Substitutions in a nanobody directed against phosphopantetheine adenylyltransferase

The target is bacterial phosphopantetheine adenylyltransferase.

Target sequence: MGKVAIYPGAFDPLTYGHIDIVERALEIFDKVILAIAHDAEKKSLFTMEERVEMAKLIFKDNPHLIVDSFKGLLVTYVEKTNAKVLLRGLRATSDFEYEFHMASMNRSLSTHLDTLFMMTSKDYFFVSSRTIKQVAKLGGTVEGLVPDLVARRLKAKFKLPVSKKRLIGWED

Starting nanobody, numbered sequentially along the chain: QVQLVESGGGLVQAGGSLRLSCAASGSDLDIIVMGWYRQAPGKQRELVAAIYRDGTAIYADSVKGRFTLSRDNAKNTVYLQMNSLKPEDTAVYYCNVITREEYWGQGTQVTVSS

This is the structural model for those sequences.
Amino acid sequence: MGKVAIYPGAFDPLTYGHIDIVERALEIFDKVILAIAHDAEKKSLFTMEERVEMAKLIFKDNPHLIVDSFKGLLVTYVEKTNAKVLLRGLRATSDFEYEFHMASMNRSLSTHLDTLFMMTSKDYFFVSSRTIKQVAKLGGTVEGLVPDLVARRLKAKFKLPVSKKRLIGWED
Amino acid sequence: QVQLVESGGGLVQAGGSLRLSCAASGSDLDIIVMGWYRQAPGKQRELVAAIYRDGTAIYADSVKGRFTLSRDNAKNTVYLQMNSLKPEDTAVYYCNVITREEYWGQGTQVTVSS
């Protein structure tokens, strides 16, 4: 039986920070399930279906990354399985206190559930989906921070016009 | 737990066809992905094809256009139609099922004679 880790999150959108964590986790685990959480409050920029589609396209050539989605509590999702490792990325030191608290709560709800923290590489230490959305909304480039597919979907979602200052020599 | 029953392997001449099937049974059958891997002697196990519940499929480059993967969600069964078989396709074929755990079949031999 191969080792499987679960990487839960909103992934709204998926970034190279997330992809870096997946690639490094696959050096340890045989499979990683990217478990995309439904946003019942509709605060996400992309729908569940859009996020699943983008993830499947981004990982189309990697059979070790499995895309799934879930509604409701993460603990309920993981209780249906013997998989016992949650994967979390750390970007900054302040994130650790929050993540440690959440991991402790999850373990108290399921004694077999452990959390593995993986630090992002230096290139993506400050990359988050929230920051990416803020930059894209203001017309900034996210090249090198998200896959090209994600960058194009962000532009479409915000309906950003091409300015005159960007007509010559400027491409997205 | 999940049990996998594989069938359809055997000996076939180059250019021929085989159809593999794998039925999953047991508890907790919330199956995300079903598919096939293969392992030839002295080689690492490699993906052949995998399919999500919605029909989204992934194929190894070496089998694209020759193999077709399909899935019957009501029966929790995956089928691999293998056409235009080559001697290089000779391997043990393993059913692979992903719930939130990974399960492997016992393997079925496919032998393609020249």
């Amino acid at each position: 039986m191969g080792k499987v880790a679960i990487y839960p999150g909103a992934f709204d959108p998926l970034t190279y920070g997330h992809i870096d964590i997946v690639e490094r986790a696959l050096e340890i685990f045989d499979k990683v399930i990217l478990a995309i959480a439904h946003d019942a409050e509709k605060k996400s920029l992309f729908t569940m279906e859009e996020r699943v589609e983008m993830a499947k396209l981004i990982f189309k050539d990697n059979p070790h990354l499995i895309v799934d989605s879930f509604k409701g509590l993460l603990v309920t999702y993981v209780e249906k399985t013997n998989a016992k490792v949650l994967l979390r990325g750390l970007r900054a030191t302040s994130d650790f206190e929050y993540e440690f608290h959440m991991a402790s709560m999850n373990r108290s709800l399921s004694t077999h559930l452990d959390t593995l923290f993986m630090m992002t590489s230096k290139d993506y230490f400050f990359v988050s989906s929230r920051t990416i959305k803020q930059v894209a909304k203001l017309g900034g480039t996210v090249e090198g921070l998200v896959p090209d597919l994600v960058a194009r979907r962000l532009k479409a979602k915000f309906k950003l016009p091409v300015s005159k200052k960007r007509l010559i020599g400027w491409e997205d | 737990q999940v049990q996998l029953v594989e069938s359809g392997g055997g000996l076939v001449q180059a250019g021929g066809s085989l159809r593999l099937s794998c039925a999953a049974s047991g508890s907790d059958l919330d199956i995300i992905v079903m598919g096939w891997y293969r392992q030839a002697p002295g080689k690492q196990r490699e993906l052949v094809a995998a399919i999500y519940r919605d029909g989204t499929a992934i194929y190894a480059d070496s089998v694209k256009g020759r193999f077709t993967l399909s899935r019957d969600n009501a029966k929790n069964t995956v089928y691999l139609q293998m056409n235009s078989l080559k001697p290089e396709d000779t391997a043990v074929y393993y059913c692979n099922v992903i719930t939130r755990e990974e399960y492997w079949g016992q393997g079925t031999q496919v032998t393609v004679s020249s």

All structures and binding outcomes described here are computational predictions, and none has been measured experimentally.

1. The first variant combines two CDR3 substitutions, N to S at position 96 and E to D at position 101. N96 only grazes the target's K31, whereas E101 rests against target T81 and N82 and hydrogen bonds to N82 and the backbone of N82 and A83. The pair is predicted to be severely damaging. No reliable binding mode emerges. The shorter aspartate may fail to reach the partners of the glutamate, although the two substitutions cannot be judged separately.

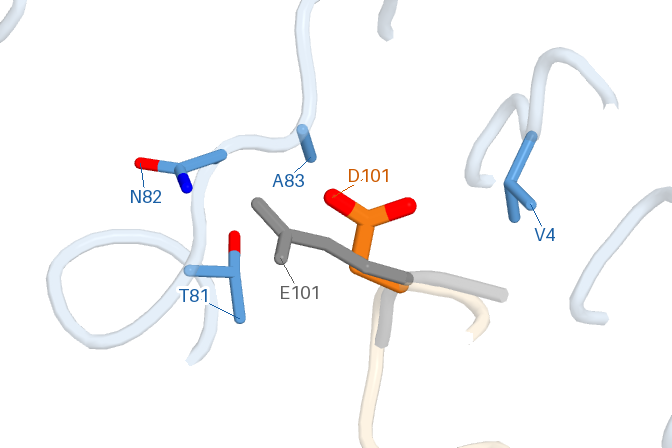
E to D at position 101, with the old side chain in gray, the new one in orange and target V4, T81, N82 and A83 in blue. The close-ups each come from a single predicted structure, whose polar contacts are dashed; the text goes by what most predictions agree on, which may be fewer bonds.

2. In CDR2, Y to T at position 52 replaces a tyrosine that lies against target K56 and V67 and hydrogen bonds to the V67 backbone. This variant is expected to be a far weaker binder. It cannot be placed on the target with confidence, perhaps because threonine keeps a hydroxyl but lacks the reach and flat surface of the ring.

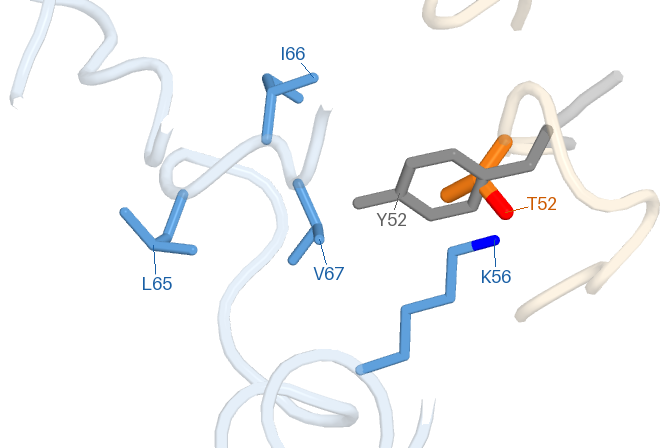
Y to T at position 52, overlaid on the parent pose, with target K56, I66 and V67.

3. The substitution D to M at position 54 removes a CDR2 aspartate that forms a salt bridge with target K56. It is predicted to diminish binding sharply. The resulting complex is too uncertain to interpret, but a neutral methionine cannot pair with the lysine's charge, which suggests that the salt bridge helps to anchor the loop.

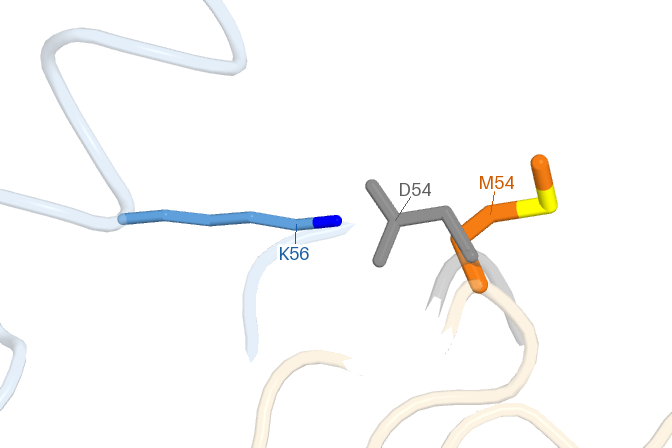
D to M at position 54, beside target K56.

4. This variant carries I to F at position 58 and R to D at position 100. I58, in CDR2, makes only glancing contact with target K60. R100, in CDR3, lies against target I33, Y77 and T81, forms a salt bridge with D68 and bonds through its backbone to T81, while sitting near the like charge of K80. The combination is predicted to impair binding greatly. F58 meets target K56 and K60, and D100 contacts T81 and N82, but the nanobody shifts: its D28 leaves target K80 and its E101 loses the bond to the N82 backbone. An acid plausibly suits the hydrophobic surface beside target D68 poorly, though the larger F58 could also be responsible.

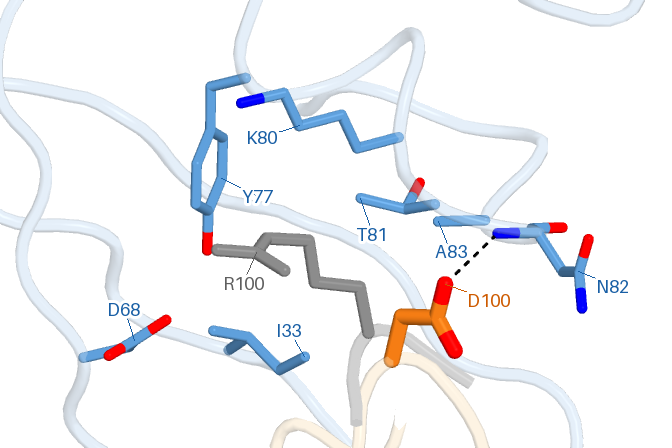
R to D at position 100, among target I33, D68, Y77, T81 and N82.

5. With Y to G at position 52, the side chain that engages target K56 and V67 is removed altogether. The change is predicted to be highly damaging. No dependable pose is found, probably because the ring's contacts are gone, and glycine may also loosen CDR2.

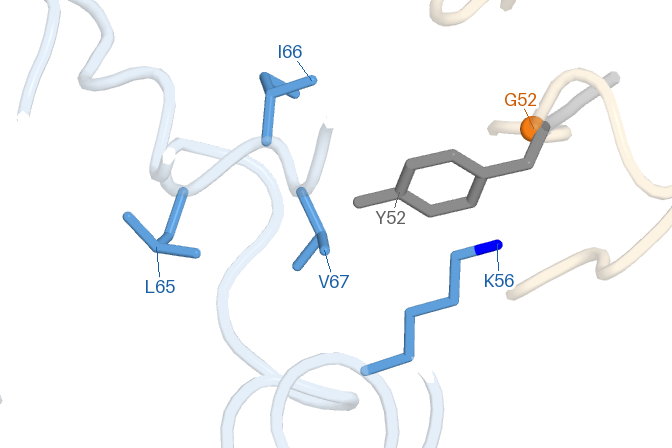
Y to G at position 52, superimposed on the parent pose, with target K56, I66 and V67.

6. The substitution T to E at position 56 alters a CDR2 residue that only brushes the target's K56. It is predicted to be tolerated, with binding essentially unchanged, and is not retained. The glutamate is equally marginal to the lysine and forms no salt bridge, while binder D28 loses contact with target K80. An opposite charge apparently adds little merely by being nearby.

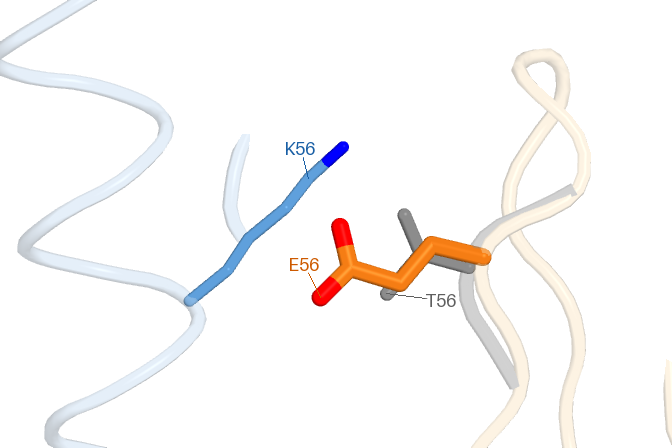
T to E at binder position 56, near target K56.

7. Next, Y to L at position 52 puts an aliphatic side chain in place of the ring that touches target K56 and bonds to the V67 backbone. A much weaker binder is expected. The variant has no well-defined position on the target, suggesting that hydrophobic bulk cannot stand in for a flat ring bearing a polar group.

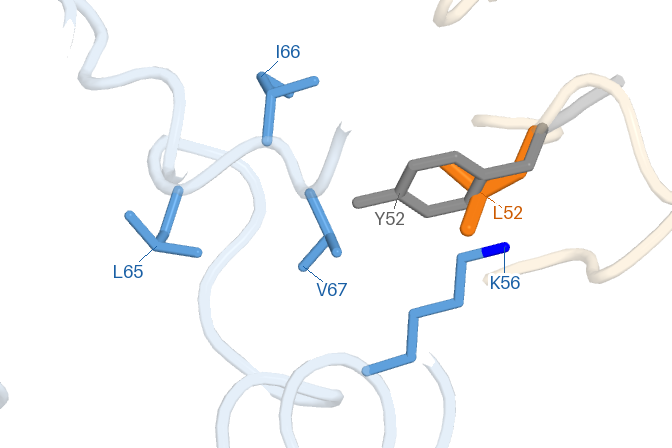
Y to L at position 52, laid onto the parent pose, with target K56, L65, I66 and V67.

8. The substitution R to L at position 100 replaces the arginine that spans target I33, Y77 and T81, pairs with D68 and approaches K80. It is predicted to boost binding, and the variant becomes the parent sequence. Leucine keeps contact with target I33, Y77 and T81 and also reaches I6 and V78. A better match to this hydrophobic patch, with relief of the repulsion from K80, probably outweighs the loss of the salt bridge, the backbone bond and the contact between binder D28 and target K80.

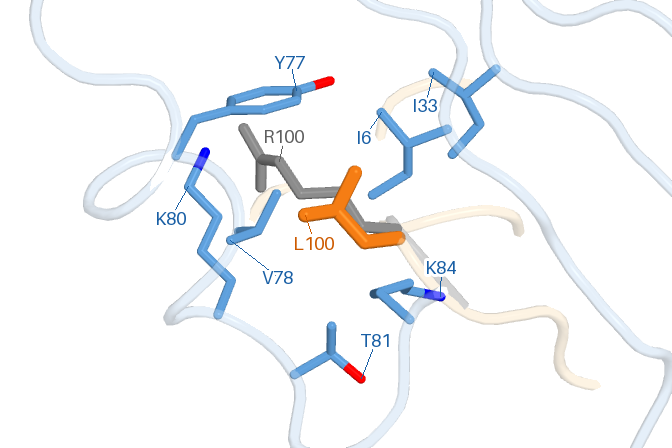
R to L at position 100, among target I6, I33, Y77, V78 and T81.

9. The substitution Y to L at position 52 recurs, now alongside L100, and again removes the tyrosine's contacts with target K56 and V67. It is predicted to impair binding severely. Once more no credible complex is obtained, so the gain in CDR3 does not appear to make the CDR2 ring dispensable.

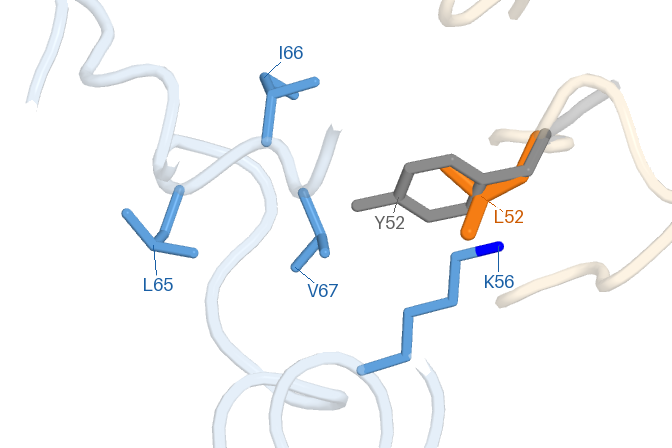
Y to L at position 52, overlaid on the pose of the L100 parent, with target K56, I66 and V67.

10. Two CDR3 side chains shrink together, through I to V at position 98 and L to G at position 100. I98 touches target K31 and I66, and L100 covers the patch formed by I6, I33, Y77, V78 and T81. The pair is predicted to be advantageous, and both substitutions enter the parent sequence. V98 retains the partners of the isoleucine, while G100 exchanges side-chain packing for a main-chain hydrogen bond with the backbone of target T81. In CDR1, binder L29 now meets target N82, and binder D30 lies against target K80 and bonds to it backbone to backbone. In return, binder I32 leaves target I66, and binder Y52 and E101 lose their hydrogen bonds to V67 and T81, respectively. Less bulk may let the loops settle closer to the end of the target helix, but neither substitution can be credited alone.

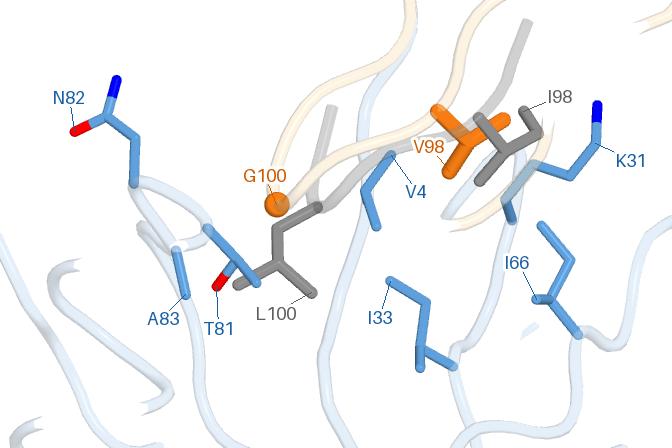
L to G at position 100 and I to V at position 98, with target K31, I33, I66 and T81.

11. The substitution Y to E at position 52 introduces an acid where the tyrosine now rests on target K56, I66 and V67. It is predicted to diminish binding drastically. No trustworthy pose results, despite the neighbouring lysine. Glutamate lacks the ring's packing surface and might also be repelled by target D68.

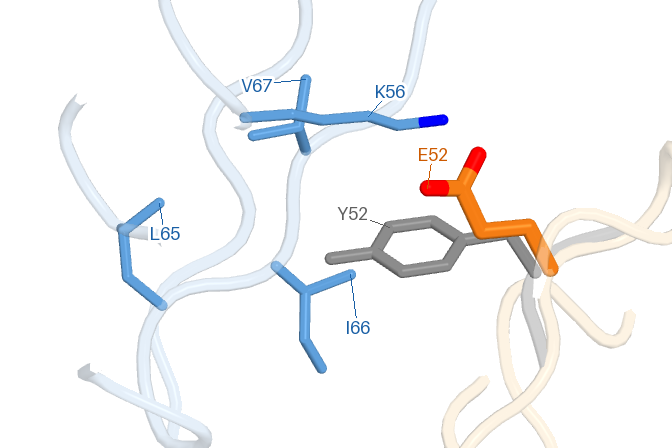
Y to E at position 52, superimposed on the parent pose, with target K56, I66 and V67.

12. In CDR1, I to N at position 32 places a polar group where isoleucine contacts target I33, D68 and T81. The variant is expected to be a far weaker binder. Asparagine hydrogen bonds to target D68 and Y77 but gives up the packing. The new bonds probably fail to repay the lost hydrophobic contact and the cost of stripping water from an amide.

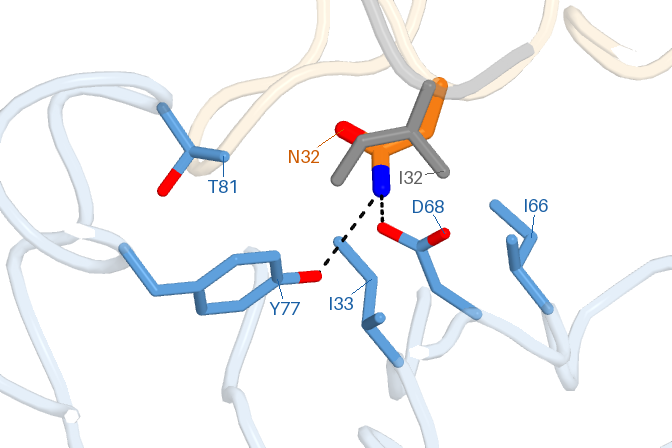
I to N at position 32, among target I33, D68, Y77 and T81.

13. This variant joins R to E at position 53, in CDR2, with E to M at position 102, in CDR3. R53 forms a salt bridge with target D68. E102 forms one with target K31, bonds backbone to backbone with G2 and lies near the like charge of target D30. Together the substitutions are predicted to be very damaging. The binding mode is unresolved. Neither salt bridge could survive, and E53 would face another acid, so either change might account for the result.

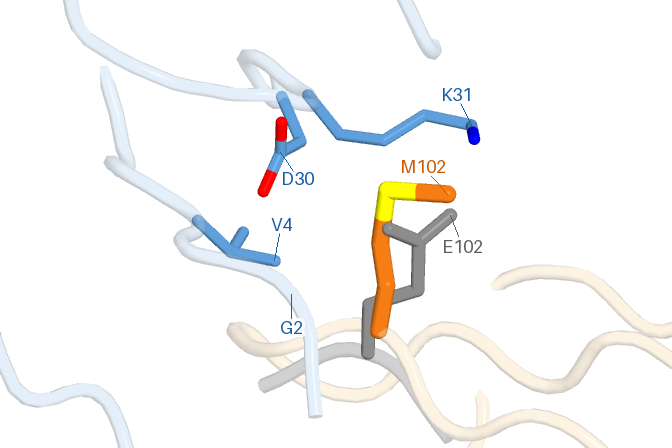
E to M at position 102, laid onto the parent pose, with target G2, V4, D30 and K31.

14. Within CDR3, T to L at position 99 accompanies E to Y at position 102. T99 hydrogen bonds to the backbone of target T81, and E102 contacts target G2 and pairs with K31. The variant is predicted to impair binding. L99 touches T81 without the hydrogen bond. Y102 keeps the backbone bond to G2, adds contact with target V4 and hydrogen bonds to target D30, but the salt bridge disappears. The binder's framework also loses the bond from Y37 to target K31 and the contact of L47 with target P63. The added bulk seems not to compensate for these losses, although each substitution's share is unknown.

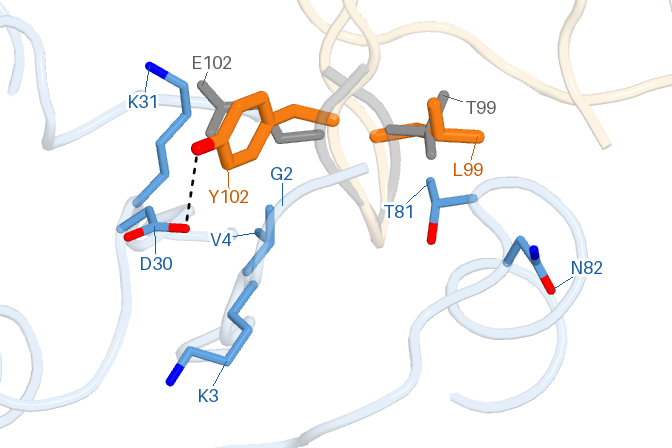
E to Y at position 102 and T to L at position 99, with target G2, V4, D30, K31 and T81.

15. The substitution E to H at position 101 changes a glutamate that now lies against target M1 and K84 and hydrogen bonds to N82. A weaker binder is expected. Histidine touches the same residues and bonds to the N82 backbone, so the contacts alone do not explain the decline. Loss of a negative charge near K84 is one possibility.

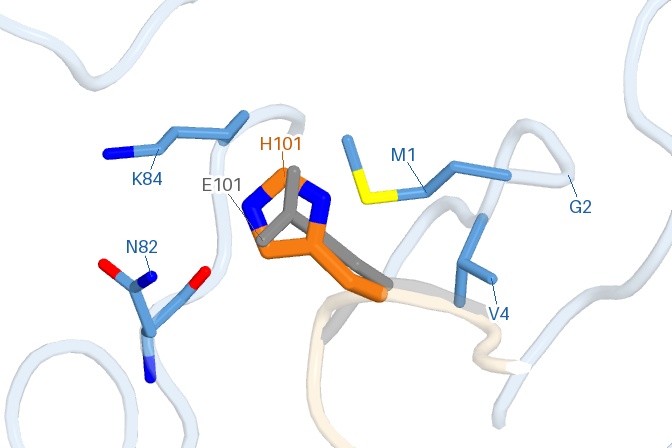
E to H at position 101, beside target M1, N82 and K84.

16. Here L to R at position 29 is combined with E to G at position 101. Both original residues contact target N82, and E101 also touches M1 and K84. The pair is predicted to diminish binding. R29 stays against N82 and adds a hydrogen bond to the backbone of target E79, whereas G101 merely skims target G2 and V4. Removal of the glutamate is a plausible cause, in line with the other variants at position 101, but an effect of R29 cannot be excluded.

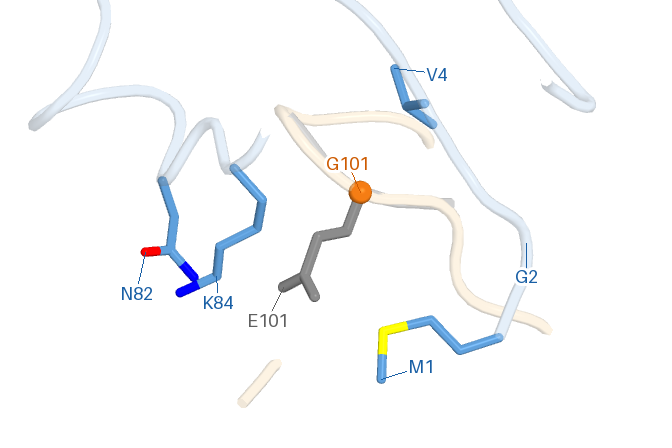
E to G at position 101, with target M1, G2, V4, N82 and K84.

17. The substitution Y to H at position 52 exchanges the tyrosine lying on target K56, I66 and V67 for a smaller ring. It is predicted to improve binding and is carried into the parent sequence. Histidine restores the hydrogen bond to the V67 backbone, and both touches and hydrogen bonds to target D68. Given the results with threonine, glycine, leucine and glutamate, this site appears to prefer a flat ring that can donate hydrogen bonds, and histidine may position its donors better than tyrosine does.

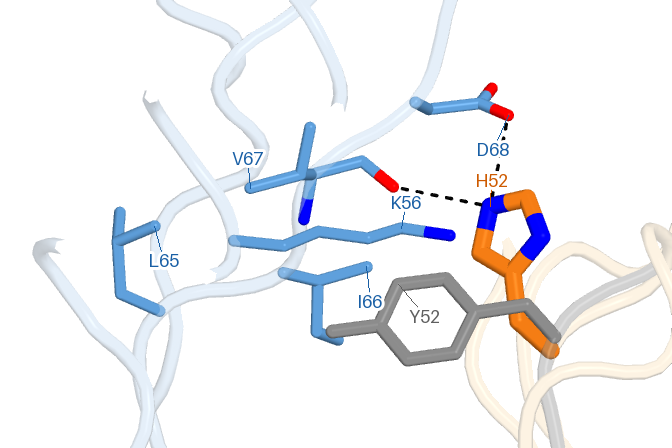
Y to H at position 52, with target K56, I66, V67 and D68.

18. The substitution I to F at position 32 enlarges the CDR1 side chain that sits against target I33, D68 and T81. It is predicted to be damaging. Phenylalanine keeps those partners and adds Y77, and binder E101 gains a salt bridge with target K84, so the contacts offer no clear explanation. The rigid ring may fit the available space less comfortably than isoleucine.

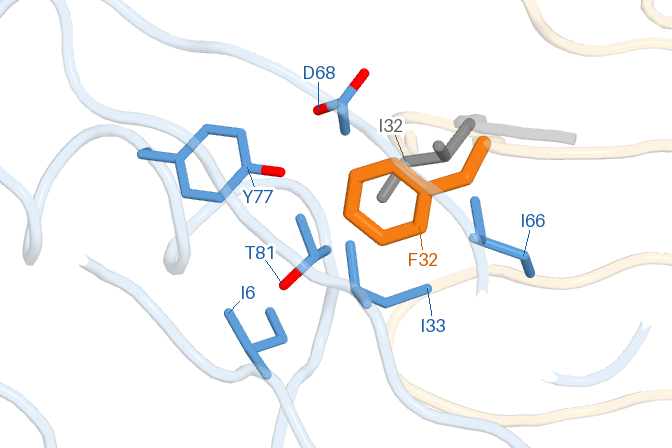
I to F at position 32, among target I33, D68, Y77 and T81.

The best design overall is variant 17, which is expected to be a far stronger binder than the starting nanobody. It differs from the start by Y to H at position 52, I to V at position 98 and R to G at position 100, the last by way of leucine.

Final sequence: QVQLVESGGGLVQAGGSLRLSCAASGSDLDIIVMGWYRQAPGKQRELVAAIHRDGTAIYADSVKGRFTLSRDNAKNTVYLQMNSLKPEDTAVYYCNVVTGEEYWGQGTQVTVSS

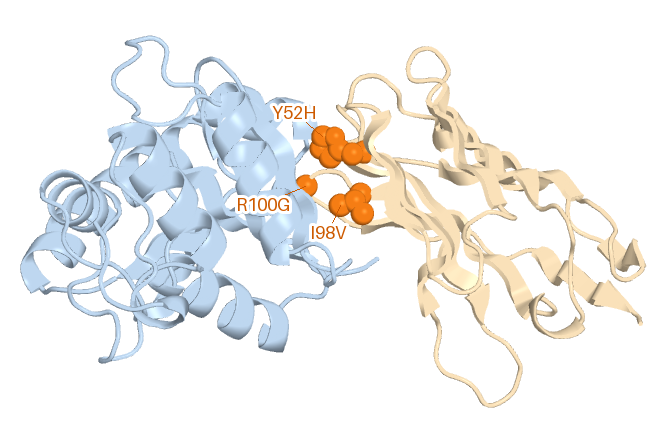
The final complex, with the target in pale blue, the binder in pale orange and the side chains that differ from the start as orange spheres.

The predictions favor a binder that engages both the target strand from I66 to D68 and the helix end around K80 to N82. In CDR2, they favor a hydrogen-bonding ring at position 52, with histidine the best of those tried. Beside it, a basic R53 pairs with target D68 and an acidic D54 with target K56, although only D54 is tested alone. In CDR1, position 32 is best served by a medium-sized aliphatic side chain against target I33, while binder L29 and D30 meet the helix end.

In CDR3, the favored arrangement is compact, with V98 against target K31 and I66, and T99 and G100 bonded to the T81 backbone. Leucine is preferred to arginine at position 100, and glycine does better still when accompanied by V98. Glutamates at positions 101 and 102 complement target K84 and K31, and the framework residues Y37 and L47 add contacts with target K31 and P63.

The predictions argue against removing the ring at position 52, placing asparagine or phenylalanine at position 32, and giving up the acids at positions 54 and 101. With less certainty, because these changes come in pairs, they also disfavor an acid at position 53 or 100 and an uncharged residue at position 102. Additional contacts do not by themselves improve predicted binding, which seems to depend more on matching the size, shape and charge of each side chain to its site.